Biochemist: The target is a response regulator from Pseudomonadota, possibly a single domain of it: MRLLLVEDDPVLSRTMAQGLENAGYRVELAHTVEEAQHWWAVQAFDAVLLDLNLPHAAHARSGLGSGLTALRSARARGDRTPVLVL

The starting minibinder is: MSYLEAIAKVLAPVIAAIVAFRNGEDEEFIEEVAKNAAGGDEVVFEEGESGIRFRLTFKLKDDKGKEQEYVVEVERDPDSDDPNVFVMKISEQ

Modelled complex:
Amino acid sequence: MRLLLVEDDPVLSRTMAQGLENAGYRVELAHTVEEAQHWWAVQAFDAVLLDLNLPHAAHARSGLGSGLTALRSARARGDRTPVLVL
Amino acid sequence: MSYLEAIAKVLAPVIAAIVAFRNGEDEEFIEEVAKNAAGGDEVVFEEGESGIRFRLTFKLKDDKGKEQEYVVEVERDPDSDDPNVFVMKISEQ
Repeated sequence: MRLLLVEDDPVLSRTMAQGLENAGYRVELAHTVEEAQHWWAVQAFDAVLLDLNLPHAAHARSGLGSGLTALRSARARGDRTPVLVL
Repeated sequence: MSYLEAIAKVLAPVIAAIVAFRNGEDEEFIEEVAKNAAGGDEVVFEEGESGIRFRLTFKLKDDKGKEQEYVVEVERDPDSDDPNVFVMKISEQ
């Protein structure tokens, strides 16, 4: 299965991606809204992980997180991929 | 074990369960898929009353061999009208 992980914290994203890869997932990382919109538009994913609520040193709460913007864009295109909010 | 490490370990069974649930699989199949993805950890499912909700309970060992039980609850986001957006909550027991 292929996953898109939208997470701006570089330490958290590597930790989460490594754990998912060890479980057999293929993980694409997006650290910005532009990256998330790009990957979501050009590849099919089985699920998308959006970090909106996890505590971490870098705070990405500005603008309700870049993941929500990417989600709205994907849904406007008719994409129905399951989204898990963390 | 840290909160971040717990998240990394539980995402595999949670994602497997969400994908199976979206595909219309029954509770028994969802439990089996999540259990296989959990790599032998204990997984208990129940389908939610207000649509999609399930609960995973599993135990992880720390470096000292001490078992810690975690409860992961996943449900459709009550603040979203999107039926394919799910929210995960992890708690330590």

Structural biologist: Every structure and every effect on binding here is computed rather than measured.

Biochemist: After A12V, does the binder attach to the target better than before?

Structural biologist: No, it is predicted to attach about as before. Ala12, in the binder's first helix, rests against target Tyr25 and hydrogen-bonds to it through the backbone. Valine gives up both interactions and touches target Ala23 instead, apparently an even trade. The starting design remains the current lead.

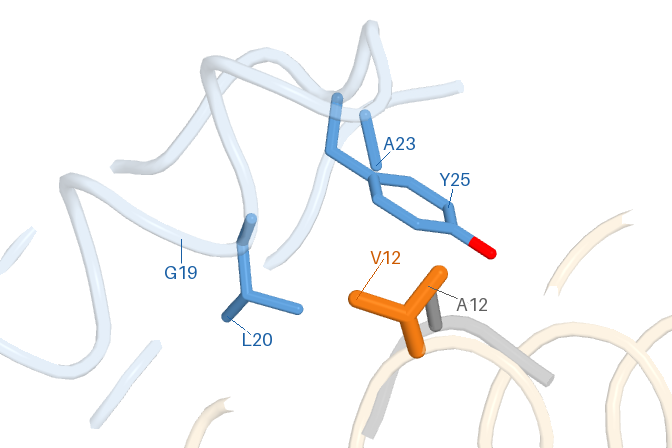
A12V, with the old side chain in gray, the new one in orange, and target Gly19, Leu20, Ala23 and Tyr25 in blue. These views use one predicted model apiece and draw its polar contacts as dashes; the discussion ignores those that don't recur across predictions.

Biochemist: Would D82K make a stronger or a weaker candidate?

Structural biologist: Weaker, by prediction. Asp82, in a binder loop, forms a salt bridge with target Arg75. Lysine still lies against that arginine, but replaces an attraction with two neighboring positive charges, which probably explains the decline. Other contacts shift too, with binder Tyr3 leaving target Pro55.

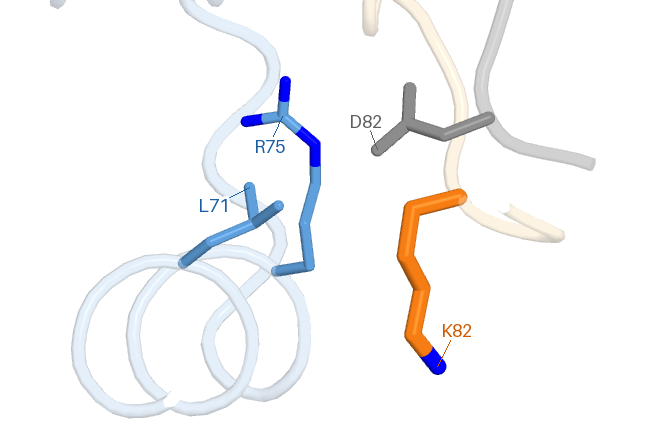
D82K beside target Leu71 and Arg75.

Biochemist: Is it true that the I15V candidate binds more poorly than the current lead?

Structural biologist: No, it is predicted to bind far more strongly, and it becomes the current lead. In the first helix, valine meets the same target residues as isoleucine: Leu3, Tyr25 and Leu49. Elsewhere, binder Phe86 gains target Leu84, while binder Leu4 loses target Leu12. Having one carbon fewer may let the helix settle better into this hydrophobic patch, though the contacts alone don't explain so large a gain.

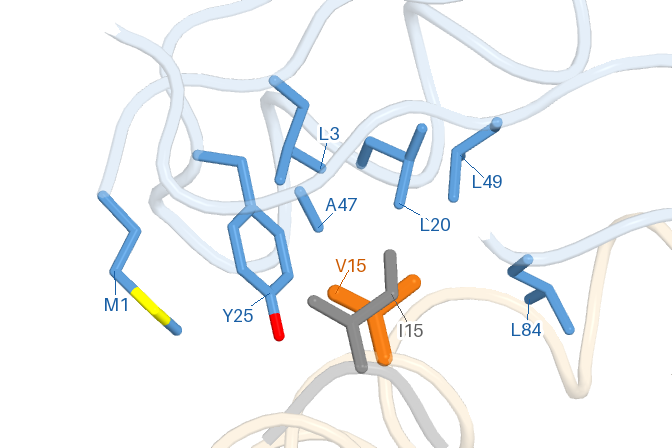
I15V among target Leu3, Leu20, Tyr25, Leu49 and Leu84.

Biochemist: Is Y3V/A16E/R22A predicted to bind more strongly?

Structural biologist: No, the prediction is for much weaker binding. All three edits lie in the first helix. Val3 loses the tyrosine's contact with target Pro55, and Ala22 still touches target Pro82 but lacks the arginine's hydrogen bond to the backbone of target Arg80. Glu16 leans on target Tyr25 and hydrogen-bonds to it, while binder Val15 loses target Tyr25 and Leu49. No single edit can take the blame.

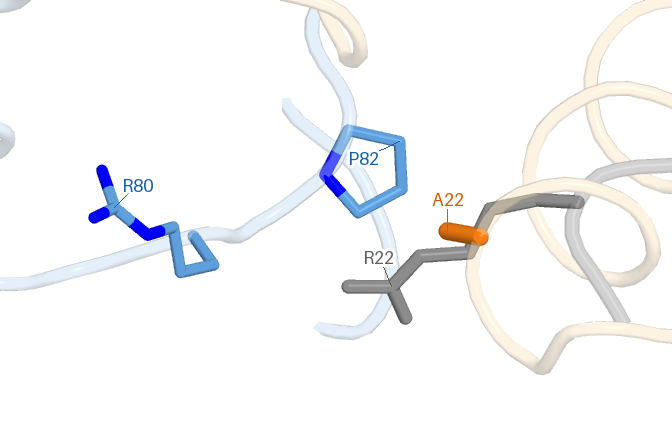
R22A near target Arg80 and Pro82.

Biochemist: In which direction does A8I/N84D/M88L shift affinity?

Structural biologist: Upward, by prediction, so these edits join I15V in the current lead. In the first helix, Ile8 sits against target Thr15, which alanine only grazes. In the loop, Asp84 exchanges a hydrogen bond to the backbone of target Arg80 for a salt bridge with that residue. In the fourth strand, Leu88 keeps methionine's contact with target Leu84 and backbone bond to Val85, and adds target Leu86. Better hydrophobic fit and charge pairing could both help, but their shares can't be separated.

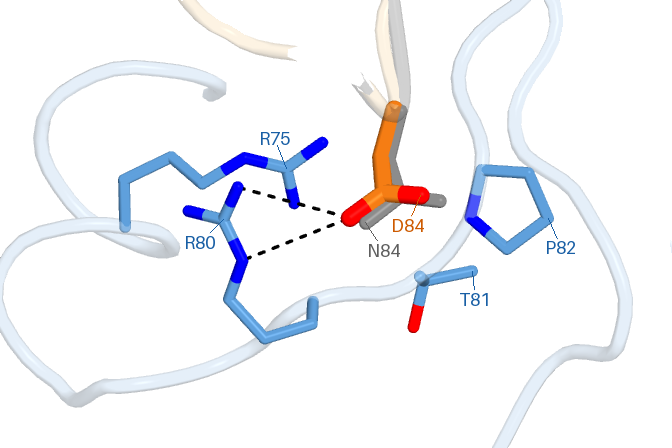
N84D with target Arg75, Arg80, Thr81 and Pro82.

Biochemist: Does the binder attach better after L11M?

Structural biologist: No, modelled binding is about the same, and the edit is left behind. Leu11, in the first helix, touches target Met16 and Leu86, whereas methionine touches target Met16 and Leu20. Binder Phe86 also loses target Leu84. A flexible hydrophobic side chain of similar size seems an adequate substitute.

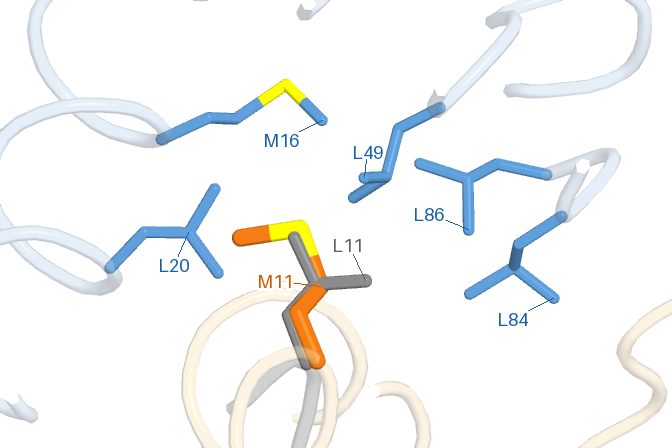
L11M among target Met16, Leu20 and Leu86.

Biochemist: Would R22Y give a stronger or a weaker binder?

Structural biologist: A weaker one, the prediction suggests. Like arginine, tyrosine at this first-helix position contacts target Pro82 and hydrogen-bonds to the backbone of target Arg80, so the contacts don't explain the drop. Arginine's charge or flexibility may matter.

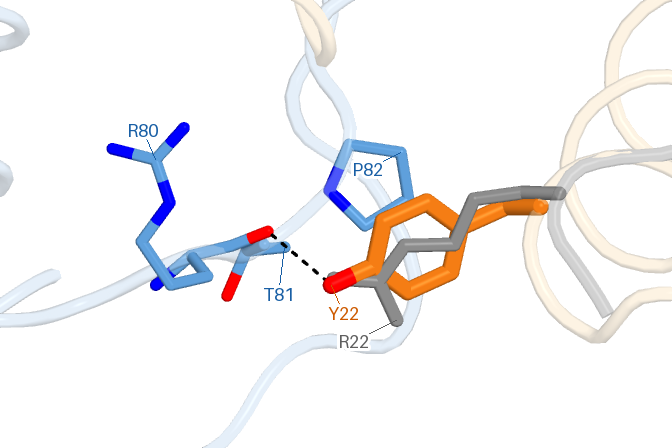
R22Y beside target Arg80, Thr81 and Pro82.

Biochemist: Does L11A/V19L/L88M bind more poorly than the current lead?

Structural biologist: Yes, it is expected to. Binder Ala11 only brushes target Met16 and Leu20, probably leaving hydrophobic space unfilled. Farther along the helix, Leu19 keeps target Met1 and adds Asp46. Binder Met88 loses target Leu86 and the backbone bond to Val85, and binder Phe86 comes away from target Pro82 and Leu84. Either the helix or the strand could account for the loss.

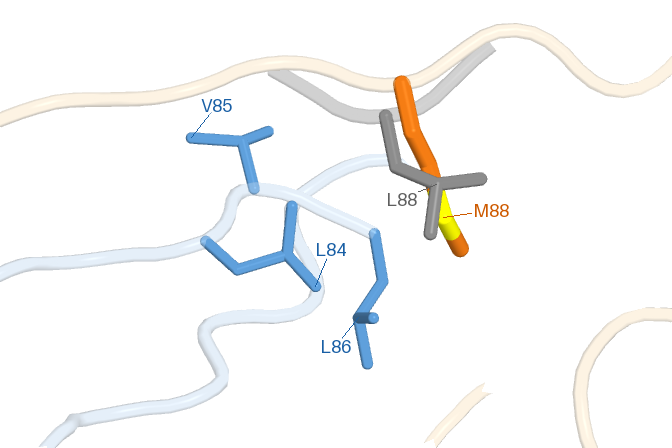
L88M alongside target Leu84, Val85 and Leu86.

Biochemist: Is the P83E candidate predicted to bind more strongly?

Structural biologist: No, predicted binding is comparable, so the proline stays. Either residue in this binder loop only skims target Arg80. Glutamate could in principle pair with that arginine, but no salt bridge appears.

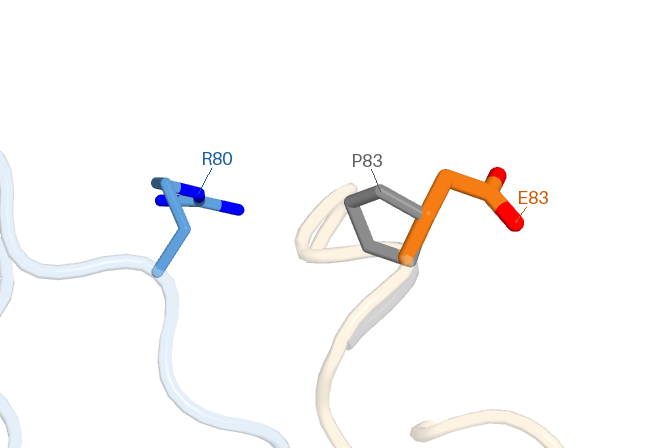
P83E near target Arg80.

Biochemist: Which way does Y3V/A12F/D82V move affinity?

Structural biologist: Downward; computed affinity drops steeply. Binder Val3 loses target Pro55, and Val82 trades aspartate's salt bridges with target Arg75 and Arg80 for contact with target Leu71 and Arg72. Binder Phe12 keeps target Tyr25 and reaches Met1. The whole binder shifts, taking its Leu11 off target Met16 and Leu86 and its Val15 off target Leu3. Lost charge pairing would fit the D82K result, but the other edits may contribute.

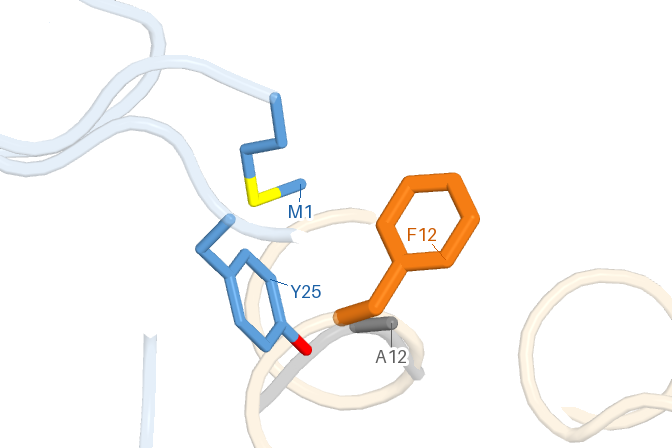
A12F by target Met1 and Tyr25, with the old binder laid onto the new pose.

Biochemist: With A37W, does the binder attach better?

Structural biologist: No, about as before in the prediction, so the current lead stands. Ala37, in the binder's second helix, hardly reaches target Ala23, while tryptophan spreads over target Met1, Ala23, Gly24 and Tyr25. Binder Leu11 meanwhile exchanges target Met16 for Leu20. Covering more surface brings no evident benefit here.

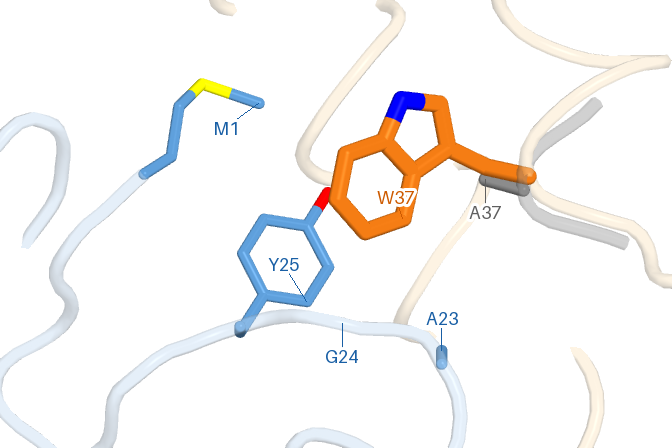
A37W with target Met1, Ala23, Gly24 and Tyr25.

Biochemist: Would L4M/A37F/P83R be a stronger or a weaker candidate?

Structural biologist: Neither; it is modelled as equivalent and isn't kept. In the first helix, Leu4 touches target Leu54 and His56, while methionine touches target Leu12, Leu54 and Pro55. Binder Phe37 lies against target Ala23 and Tyr25, and binder Arg83 scarcely meets target Arg80. Binder Phe86 loses target Leu84, so gains and losses may cancel.

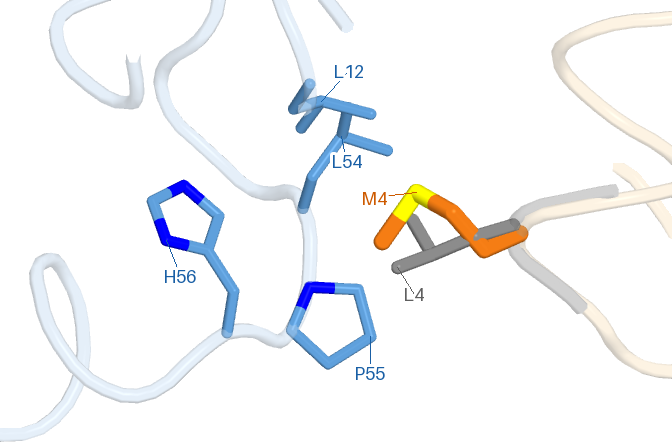
L4M among target Leu12, Leu54, Pro55 and His56.

Biochemist: Is it true that D26S makes binding poorer?

Structural biologist: No, computed binding is comparable, and the current lead is unchanged. Neither aspartate nor serine in this binder loop makes lasting contact with the target, which is probably why the swap matters little.

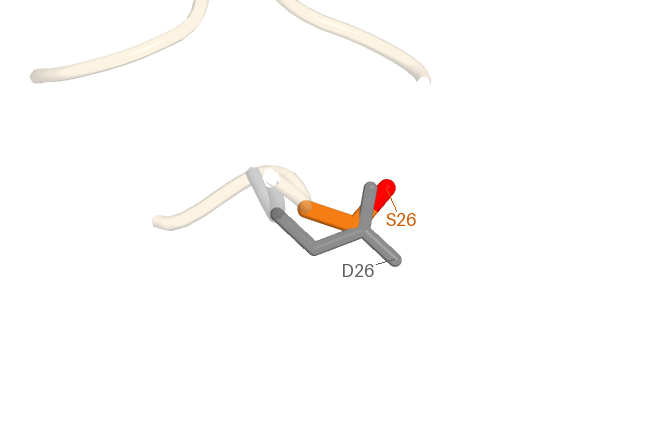
D26S, with no target residue close enough to be drawn.

Biochemist: Is L4G predicted to strengthen binding?

Structural biologist: No, it is predicted to weaken it. Glycine loses leucine's contacts with target Leu54 and His56. Along the same helix, binder Tyr3, Ile7 and Leu11 lose target Pro55, Leu54 and Met16, respectively. Glycine both removes a hydrophobic side chain and favors helices poorly, so this end of the helix may loosen.

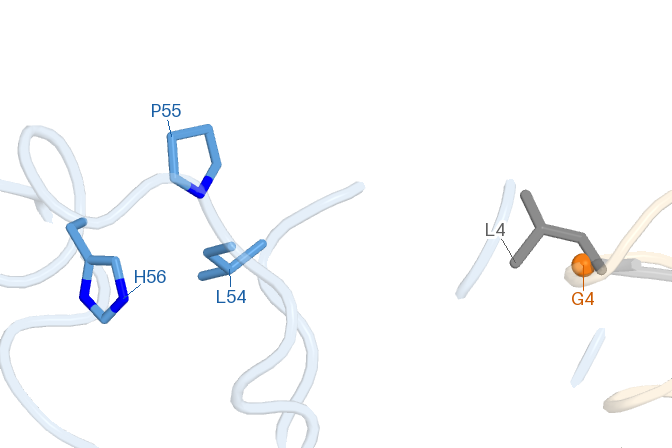
L4G near target Leu54, Pro55 and His56.

Biochemist: In which direction does L11I shift affinity?

Structural biologist: Sharply downward, by prediction. Isoleucine meets target Leu20 and Leu49 in place of Met16 and Leu86. Binder Leu4 and Ile8 find new contacts, but binder Tyr3, Ile7 and Val15 lose target Pro55, Leu54 and Leu3, respectively. Since leucine and methionine both suit this position, the likely trouble is isoleucine's branch next to the backbone, which may change how the helix sits.

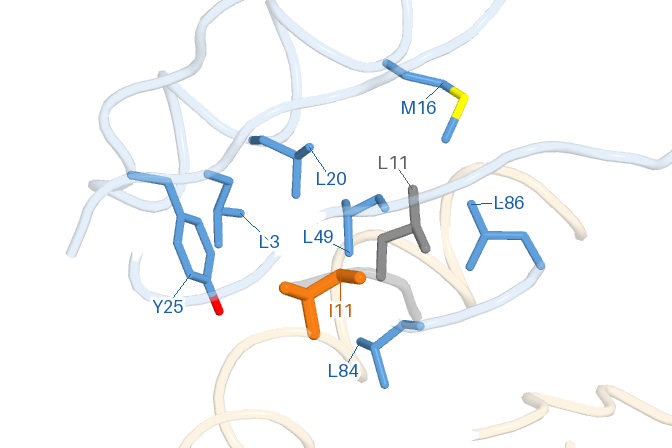
L11I among target Met16, Leu20, Leu49 and Leu86.

Biochemist: After A12K/D84E/L88N, does the binder attach better?

Structural biologist: No, it is expected to attach far less well. Binder Lys12 keeps the backbone hydrogen bond to target Tyr25 but now rests on Ala23. Glu84 retains the salt bridge with target Arg80 but loses the backbone bond to target Val83. Asn88 loses target Leu86 and the backbone bond to Val85. Polar side chains on hydrophobic surface and disrupted strand pairing are plausible causes, though the edits act together.

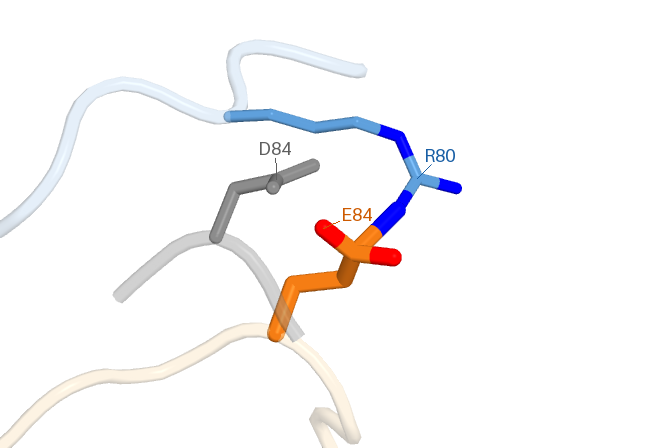
D84E by target Arg80, with the old binder laid onto the new pose.

Biochemist: Would D84E alone be stronger or weaker?

Structural biologist: Neither; predicted binding is equivalent, and aspartate stays. Here glutamate keeps the backbone bond to target Val83 and loses the salt bridge with target Arg80. That bridge therefore seems dispensable, and this edit by itself doesn't explain the previous candidate's fall.

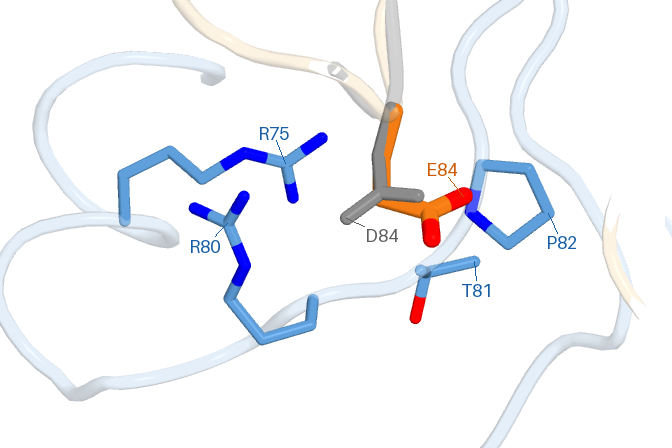
D84E with target Arg75, Arg80, Thr81 and Pro82.

Biochemist: Does L11F/D84Y/L88M bind more poorly than the current lead?

Structural biologist: Yes, far more poorly in the prediction. Binder Phe11 keeps target Met16 and Leu86 and adds Leu20 and Leu49. However, Tyr84 cannot form the salt bridge with target Arg80, and Met88 loses target Leu86. Binder Ile7 also leaves target Leu54, and binder Phe86 leaves target Pro82 and Leu84. The larger rings may crowd the interface, but no edit is isolated.

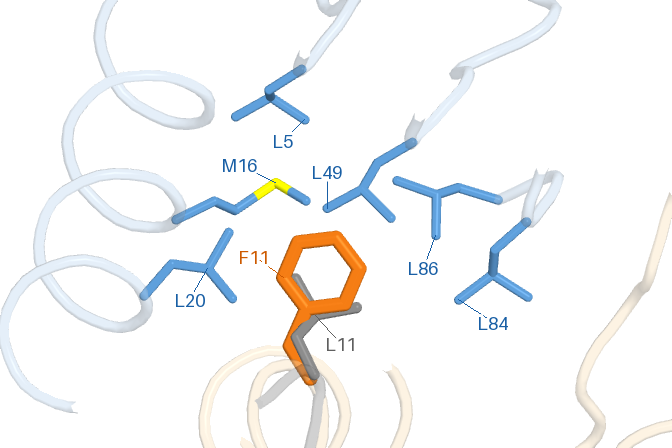
L11F among target Met16, Leu20, Leu49 and Leu86.

Biochemist: Which design is best overall?

Structural biologist: The one carrying A8I/I15V/N84D/M88L, which has a confidently modelled interface and is predicted to bind far better than the start: MSYLEAIIKVLAPVVAAIVAFRNGEDEEFIEEVAKNAAGGDEVVFEEGESGIRFRLTFKLKDDKGKEQEYVVEVERDPDSDDPDVFVLKISEQ

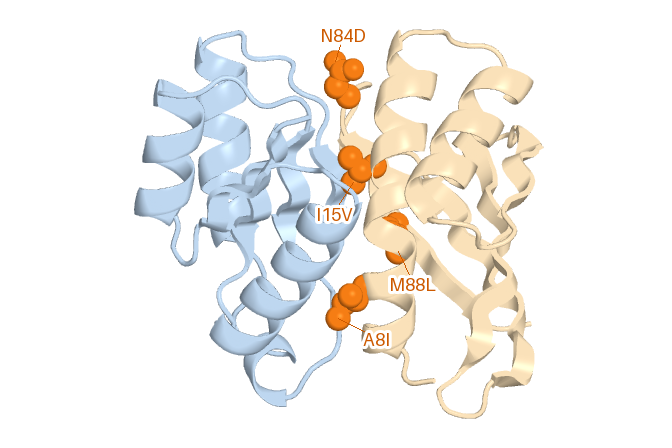
The final complex, with the target in pale blue, the binder in pale orange and the side chains that differ from the start as orange spheres.

Biochemist: What does this target want from a binder?

Structural biologist: The predictions favor a closely fitting hydrophobic helix. Binder Val15 sits against target Leu3, Tyr25 and Leu49, and is the only edit shown to help on its own. Position 11 suits leucine or methionine against target Met16. Binder Tyr3, Leu4 and Ile7 cover the target loop from Leu54 to His56, while Ile8 meets target Thr15, Ala12 meets target Tyr25, and Arg22 reaches the backbone of target Arg80.

They also favor backbone pairing of binder positions 84, 86 and 88 with target Val83 and Val85, supported by hydrophobic Phe86 and Leu88. An acidic side chain at binder position 82, facing target Arg75, appears to matter more than the salt bridge from position 84.

On the binder, the predictions argue against isoleucine at 11 or 15, glycine at 4, tyrosine at 22 and lysine at 82. Valine at 3, alanine or phenylalanine at 11, large residues at 12 and asparagine at 88 are suspect, though seen only in combinations. Extra bulk at 37 and charge at 83 bring no predicted gain, so preserving the fit of helix and strand appears to count for more than adding contacts.